The target is a PemK/MazF family toxin from a type II toxin-antitoxin system, and the binder is a nanobody.

Target sequence: MRWWPEPTAGEIVWCHFPDNIHPKPKPRPGLIVSTKEDDEGMTFVSVAYGTSQKTDRLYSGEFRIAKSEHPAAYNSAGLSYDTKFDLRNVLELPFNDAYFSVPPHAPHGQLPKLGTLHPSMVKIAATAFAAASK

Starting nanobody: EVQLVESGGGVVQPGGSLRLSCAASGSMDGLVFMYWYRQAAGIERELIATITSGGIADYVDSVKGRFTISRDNSENTMYLQMNSLRAEDTGLYYCAALLLRGGRFKMYWGQGTLVTVSS

Computed backbone of the complex, before any changes:
């Protein structure tokens, strides 16, 4: 079991979000919204689910990063497709290789990192987070 | 339970500077974002700046280049450095924090600190 170095909130990571069907589902972009350590010093992350499906429609608690709208943010996030994040779909996961893997071409070396949320998106993301809290 | 307390408000001349503080007490486990809002008389409270738990900040256009949000990780305190203040910056400034705990998002608010910009 490899534990990854503690990440920073705002990082985009390559995450195998658990489901009821597959033991290790295909990875997707995940947005790290917070981190914590357990009593043994192991890192856990709260990660928001990302999808390239239906990115032209946003429900409450969602925001998107689209290449045509925010090309710098799209590149900074390391995305291959327009992606929306659902801030009502956040899981707390141990930050290890059971749930997070190195993305194709290892853009940040041997880390499960795709990129980072660009500062231009922080207000948009924060507004979506506030909406998700209602 | 998280409590937020703002300080640093006051009366300042146009072009002047103020530094607001937001001290948090209680556990900040699950912190997602912290915010500064302001409310001028007769209008709705508006978001002016945000910062992630990891230090990434953003601002509304009207304050970009003049205001800087930051956090002191060791003291659980957020700051808003306000430079080049204008009369239209007058209002009650609130800090807020969004936490995710037990699968639920919860927003915590301070009581606000008054900033008056007048000659």
């Amino acid at each position: 079991m490899r534990w990854w170095p503690e990440p920073t909130a705002g990082e985009i990571v390559w995450c195998h979000f658990p489901d009821n069907i597959h033991p290790k589902p295909k990875p997707r972009p995940g947005l790290i919204v917070s981190t914590k350590e357990d009593d043994e010093g192991m890192t856990f992350v709260s990660v928001a689910y990302g999808t390239s499906q239906k990115t032209d429609r946003l429900y409450s608690g969602e925001f998107r990063i689209a290449k045509s709208e925010h090309p710098a943010a799209y590149n900074s996030a390391g995305l291959s497709y327009d992606t929306k994040f659902d801030l009502r779909n956040v899981l707390e996961l141990p930050f290890n290789d059971a749930y997070f893997s190195v993305p194709p071409h290892a853009p940040h070396g041997q880390l499960p990192k795709l990129g980072t949320l660009h500062p231009s998106m922080v207000k948009i993301a924060a507004t979506a987070f506030a909406a998700a809290s209602k | 339970e998280v409590q937020l307390v703002e300080s640093g408000g006051g009366v300042v001349q146009p072009g002047g500077s103020l530094r607001l503080s937001c001290a948090a007490s209680g556990s900040m486990d699950g912190l997602v974002f912290m915010y500064w809002y302001r409310q001028a008389a007769g209008i709705e409270r508006e978001l002016i700046a945000t910062i992630t738990s990891g230090g990434i900040a953003d601002y509304v256009d009207s304050v970009k280049g003049r205001f800087t949000i930051s956090r002191d990780n060791s003291e659980n305190t957020m700051y808003l450095q306000m430079n080049s203040l204008r009369a239209e910056d007058t209002g009650l400034y609130y800090c807020a924090a969004l936490l995710l705990r037990g699968g639920r998002f919860k927003m915590y608010w301070g009581q606000g600190t008054l900033v008056t910009v007048s000659s």

The site is largely helical, running along target residues P119 to S133, with contributions from strand residues such as V33, S34 and V90 and from nearby loops. Residues are numbered sequentially along each chain, not by an antibody scheme, and CDR1 to CDR3 are the nanobody's binding loops. All structures and binding outcomes here come from computation, not measurement.

Each trial makes a change to the current lead. At first this is the starting nanobody, which has no reliable modelled position on the target.

## Trial 1: M107->Q

What happens when M107->Q puts a polar amide in the binder's CDR3? Predicted affinity decreases. Glutamine is about as long as methionine but less hydrophobic, which may matter, although neither version is placed reliably enough to compare contacts.

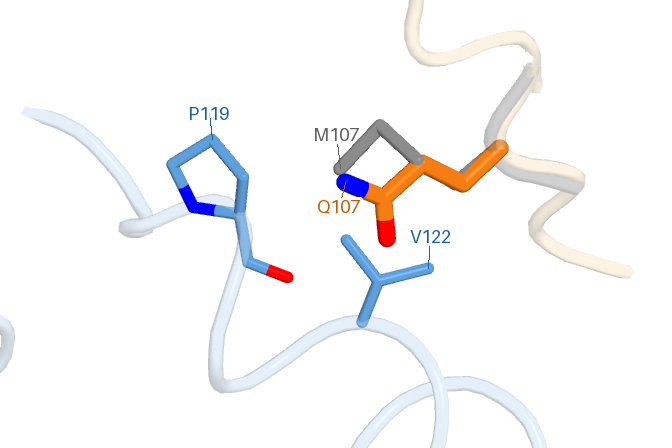
M107->Q is shown with the old binder laid onto the new pose, the old side chain in gray, the new one in orange, and target P119 and V122 in blue. Each close-up shows one of several predicted models, with close polar atoms joined by dashes; a bond that most other predictions lack is treated as absent in the text.

## Trial 2: G54->D

How does CDR2 respond to G54->D? The change is expected to hurt. Aspartate adds charge and restricts a backbone that glycine leaves flexible, but with both poses uncertain, the cause stays open.

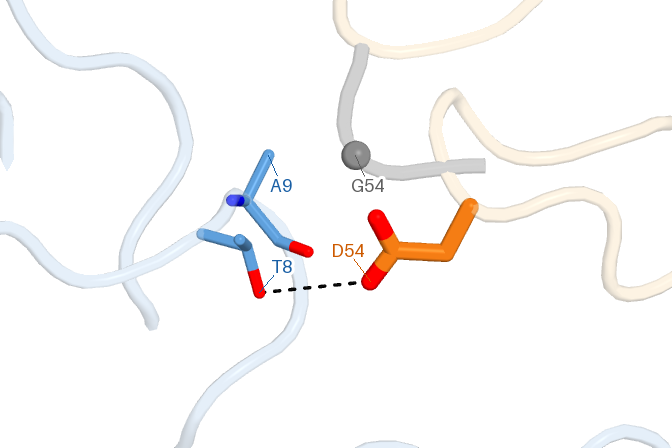
G54->D is shown with target T8 and A9.

## Trial 3: A57->Y

Does A57->Y, which adds a large aromatic ring to CDR2, make a difference? Predicted affinity stays about the same, and the change is not kept. The alanine has no dependable contacts to compare, while the tyrosine only grazes target P119 and V122, perhaps too lightly to count.

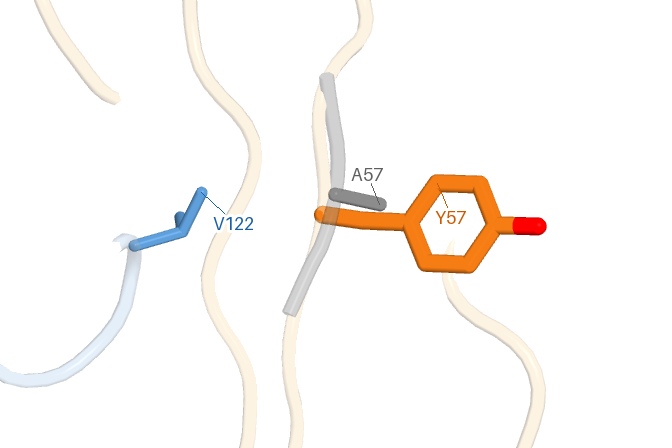
A57->Y is shown with target V122.

## Trial 4: F33->N

What does F33->N do by replacing a CDR1 ring with a small polar group? It lowers predicted affinity. Losing hydrophobic surface is a plausible reason, though neither model settles on an interface that could confirm it.

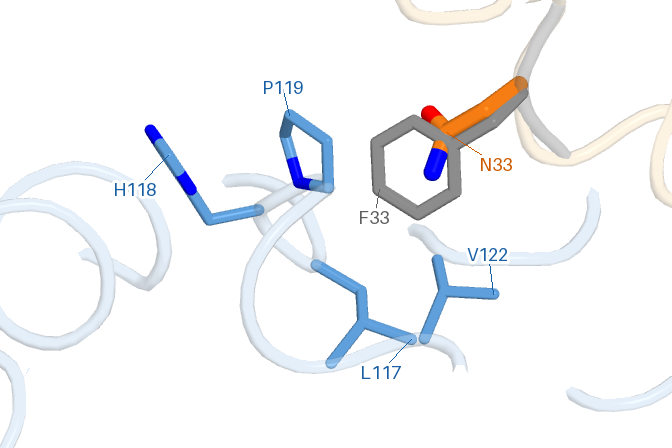
F33->N is shown with target L117, H118, P119 and V122, the old binder laid onto the new pose.

## Trial 5: L98->K

How does a positive charge at the base of CDR3 fare, through L98->K? It is expected to hurt. A long, charged side chain may fit poorly here, but there are no trustworthy contacts before or after.

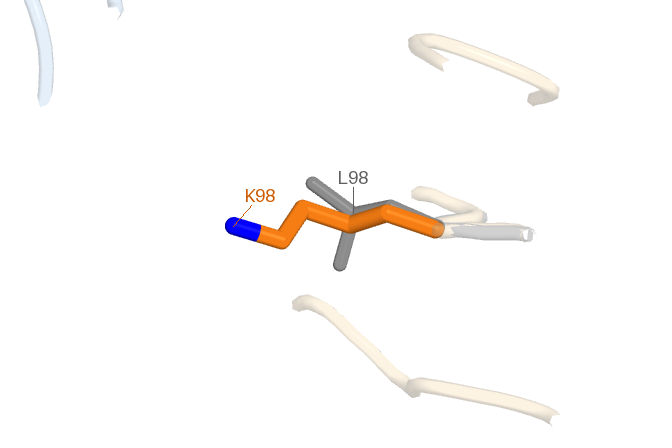
L98->K is shown with the old binder laid onto the new pose and no target residue close enough to draw.

## Trial 6: F33->L

What if binder position 33 stays hydrophobic, with F33->L? Predicted affinity decreases, and the pose remains unresolved. Since leucine and asparagine both fall short of phenylalanine, the ring's size or flat shape may matter beyond simple greasiness.

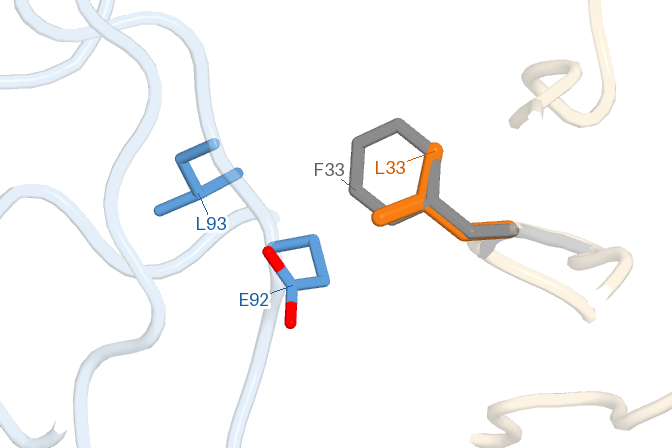
F33->L is shown with target E92 and L93, the old binder laid onto the new pose.

## Trial 7: K106->R

Does exchanging one positive residue for another in CDR3, K106->R, matter? Predicted affinity is essentially unchanged, so lysine stays. That fits a conservative substitution, though neither version offers reliable contacts.

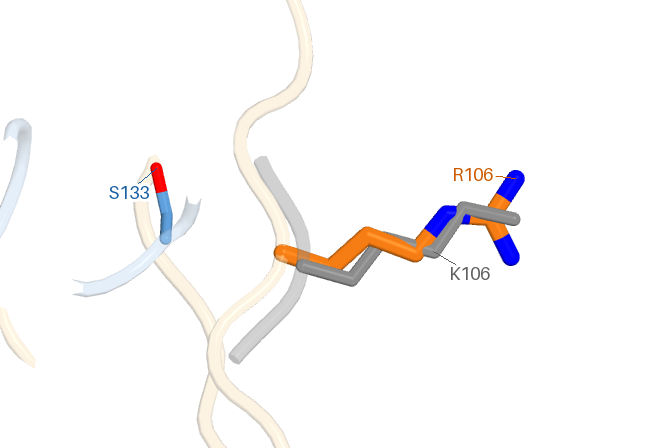
K106->R is shown with target S133.

## Trial 8: T50->S

What follows when T50->S trims a methyl group from CDR2? The change is expected to hurt, leaving the starting nanobody as the current lead. The methyl may support packing or local backbone shape, but the uncertain poses cannot settle this.

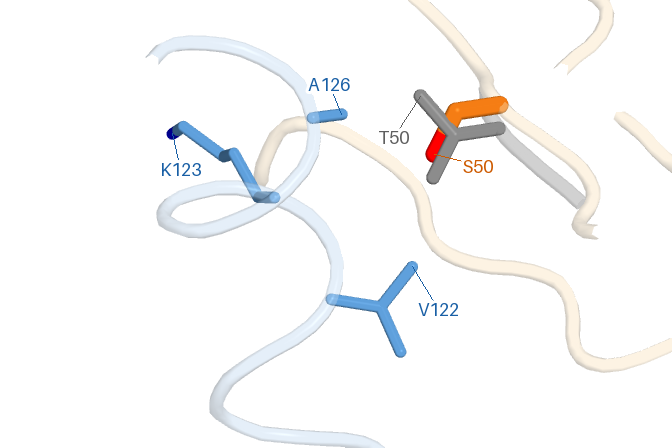
T50->S is shown with target V122, K123 and A126.

## Trial 9: F105->P

How does CDR3 take F105->P, a proline in place of an aromatic ring? Predicted affinity increases greatly, and this variant becomes the current lead.

With phenylalanine, the binder has no well-defined position. Now it does, and its P105 rests against target F129, A132 and S133. Proline restricts the backbone and presents a compact nonpolar ring, so it may hold CDR3 in a shape that fits this helical surface.

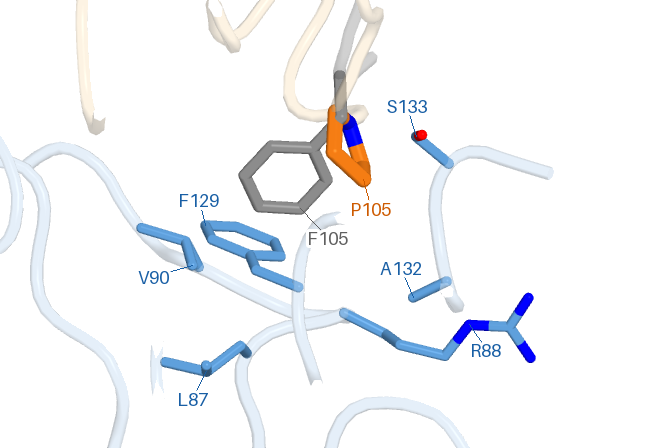
F105->P is shown with target L87, R88, V90, F129, A132 and S133.

## Trial 10: M107->V

What does M107->V, a shorter and branched side chain in CDR3, do to the new lead? It is expected to hurt badly.

Binder M107 packs against target A130, whereas valine makes no lasting contact. The losses spread: binder Y35 gives up its hydrogen bond to the target's A126 backbone and its packing against A130, and binder T50 leaves target A126. Methionine's flexible, nonpolar reach probably helps seat the wider interface. Valine lacks that reach, and the glutamine tried earlier lacks that hydrophobicity.

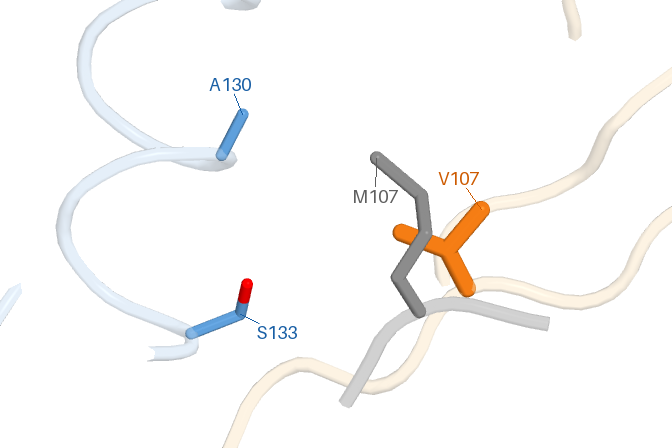
M107->V is shown with target A130 and S133.

## Trial 11: D58->R

What comes of reversing a CDR2 charge with D58->R? Predicted affinity drops sharply.

Binder D58 lies against target V122 and K123 and hydrogen-bonds to the K123 backbone. With arginine, the binder can no longer be placed reliably. A short acidic side chain suits the neighbourhood of a lysine, while a bulky positive one probably brings repulsion and disrupts the hydrogen bond.

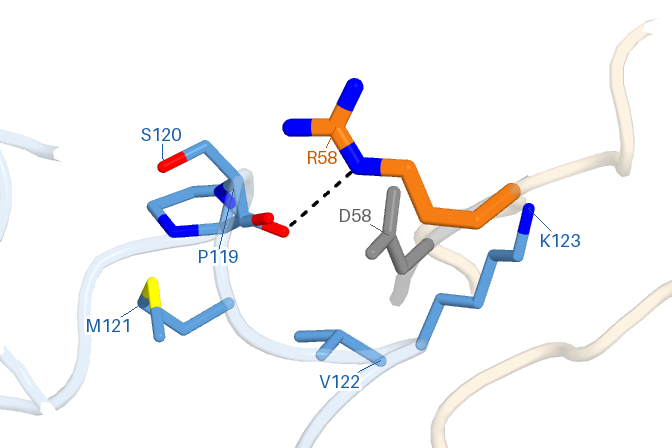
D58->R is shown with target P119, S120, M121, V122 and K123.

## Trial 12: R104->K

Does R104->K, which preserves a positive charge in CDR3, alter the picture? It is expected to help, and it joins P105 in the current lead.

Neither side chain touches the target consistently. Elsewhere, however, the backbone of binder Y59 gains a hydrogen bond to target K123. The benefit may come from a small shift in how the nanobody sits, since contacts at position 104 do not explain it.

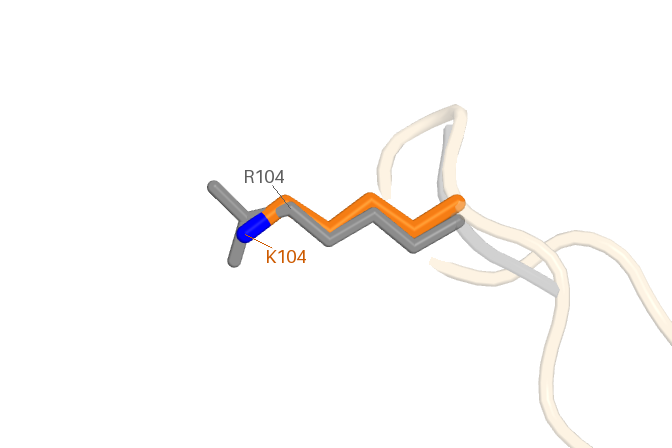
R104->K is shown with no target residue close enough to draw.

## Trial 13: L98->G

What happens when L98->G removes a CDR3 side chain altogether? Predicted affinity increases, and the change is carried forward.

Binder L98 packs against target F129, which glycine merely brushes, and binder Y35 also loses its packing against target A130. These losses do not explain the gain. One possibility is that glycine relieves crowding or lets the loop adopt a more comfortable shape.

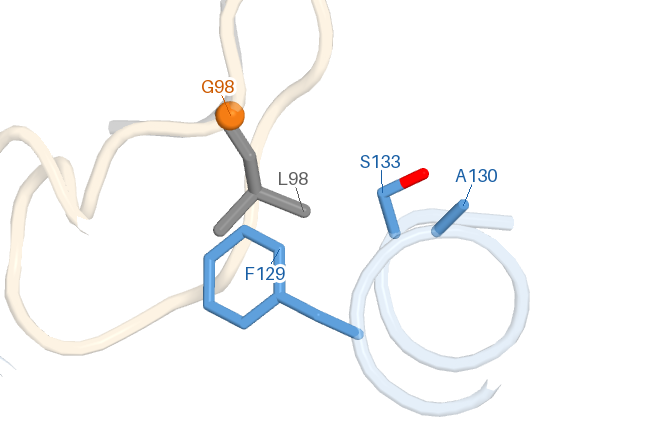
L98->G is shown with target F129, A130 and S133.

## Trial 14: G98->R

How does the same position handle G98->R? Predicted affinity decreases steeply, so glycine stays.

Glycine's faint contact with target F129 gives way to a model with no dependable binding position. Arginine may force bulk and charge into a tight, nonpolar space. That reading also fits lysine faring worse than leucine, and leucine worse than glycine.

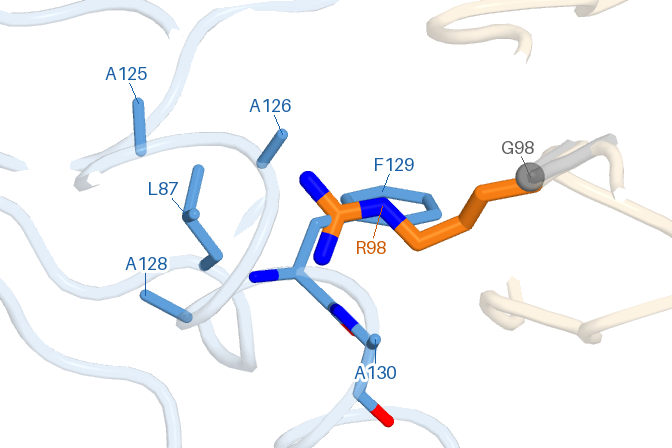
G98->R is shown with target L87, A125, A126, A128, F129 and A130, the variant laid onto the earlier design's pose.

## Trial 15: F33->E

What does an acidic side chain in CDR1 bring, through F33->E? The change is expected to hurt a great deal and is not kept.

Binder F33 covers target A125, A126 and F129, while the glutamate variant finds no settled pose. Small alanines beside an aromatic ring form a good surface for phenylalanine and offer nothing to balance a buried charge. Together with the asparagine and leucine results, this suggests a preference for a broad hydrophobic ring.

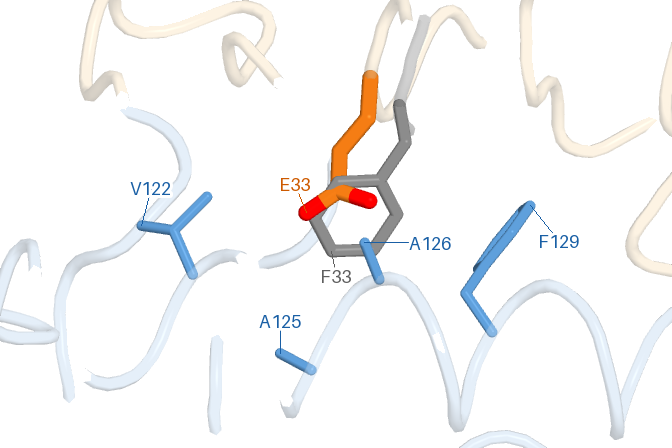
F33->E is shown with target V122, A125, A126 and F129.

## What the predictions favor

The best design carries L98->G, R104->K and F105->P, and its predicted affinity is far higher than that of the start.

Final nanobody: EVQLVESGGGVVQPGGSLRLSCAASGSMDGLVFMYWYRQAAGIERELIATITSGGIADYVDSVKGRFTISRDNSENTMYLQMNSLRAEDTGLYYCAAGLLRGGKPKMYWGQGTLVTVSS

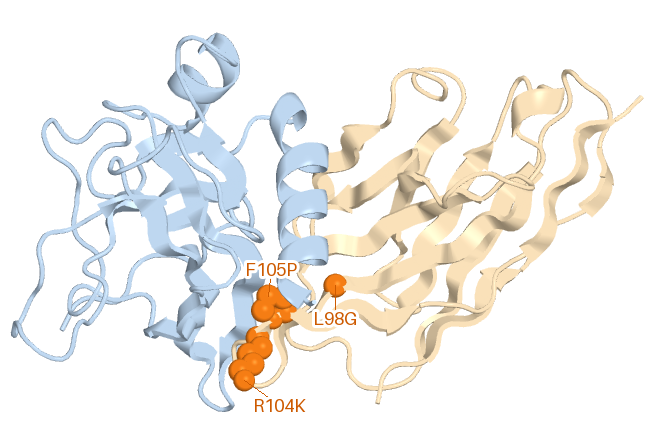
The whole final complex is shown with the target in pale blue, the binder in pale orange, and the side chains that differ from the start as orange spheres.

The predictions favor a nonpolar surface around target F129, supplied by binder V32, F33, L100 and P105. They prefer an aromatic ring at binder position 33, proline at 105, and the long, flexible methionine at 107, which reaches target A130 and S133. Glycine is preferred at binder position 98 and lysine over arginine at 104, both probably for indirect reasons.

Further along the site, binder T50, T52, I56 and D58 together cover target P119, V122, K123 and A126, with threonine favored over serine at 50 and aspartate over arginine at 58. Hydrogen bonds complete the modelled interface. Binder Y35, S53 and D58 bond to the backbones of target A126, V33 and K123, respectively, while the backbones of binder L31 and Y59 bond to target S34 and K123.

On the binder, the predictions argue against positive charge at 58 or 98, aspartate at 54, smaller or polar replacements for the ring at 33, and a shorter or more polar side chain at 107.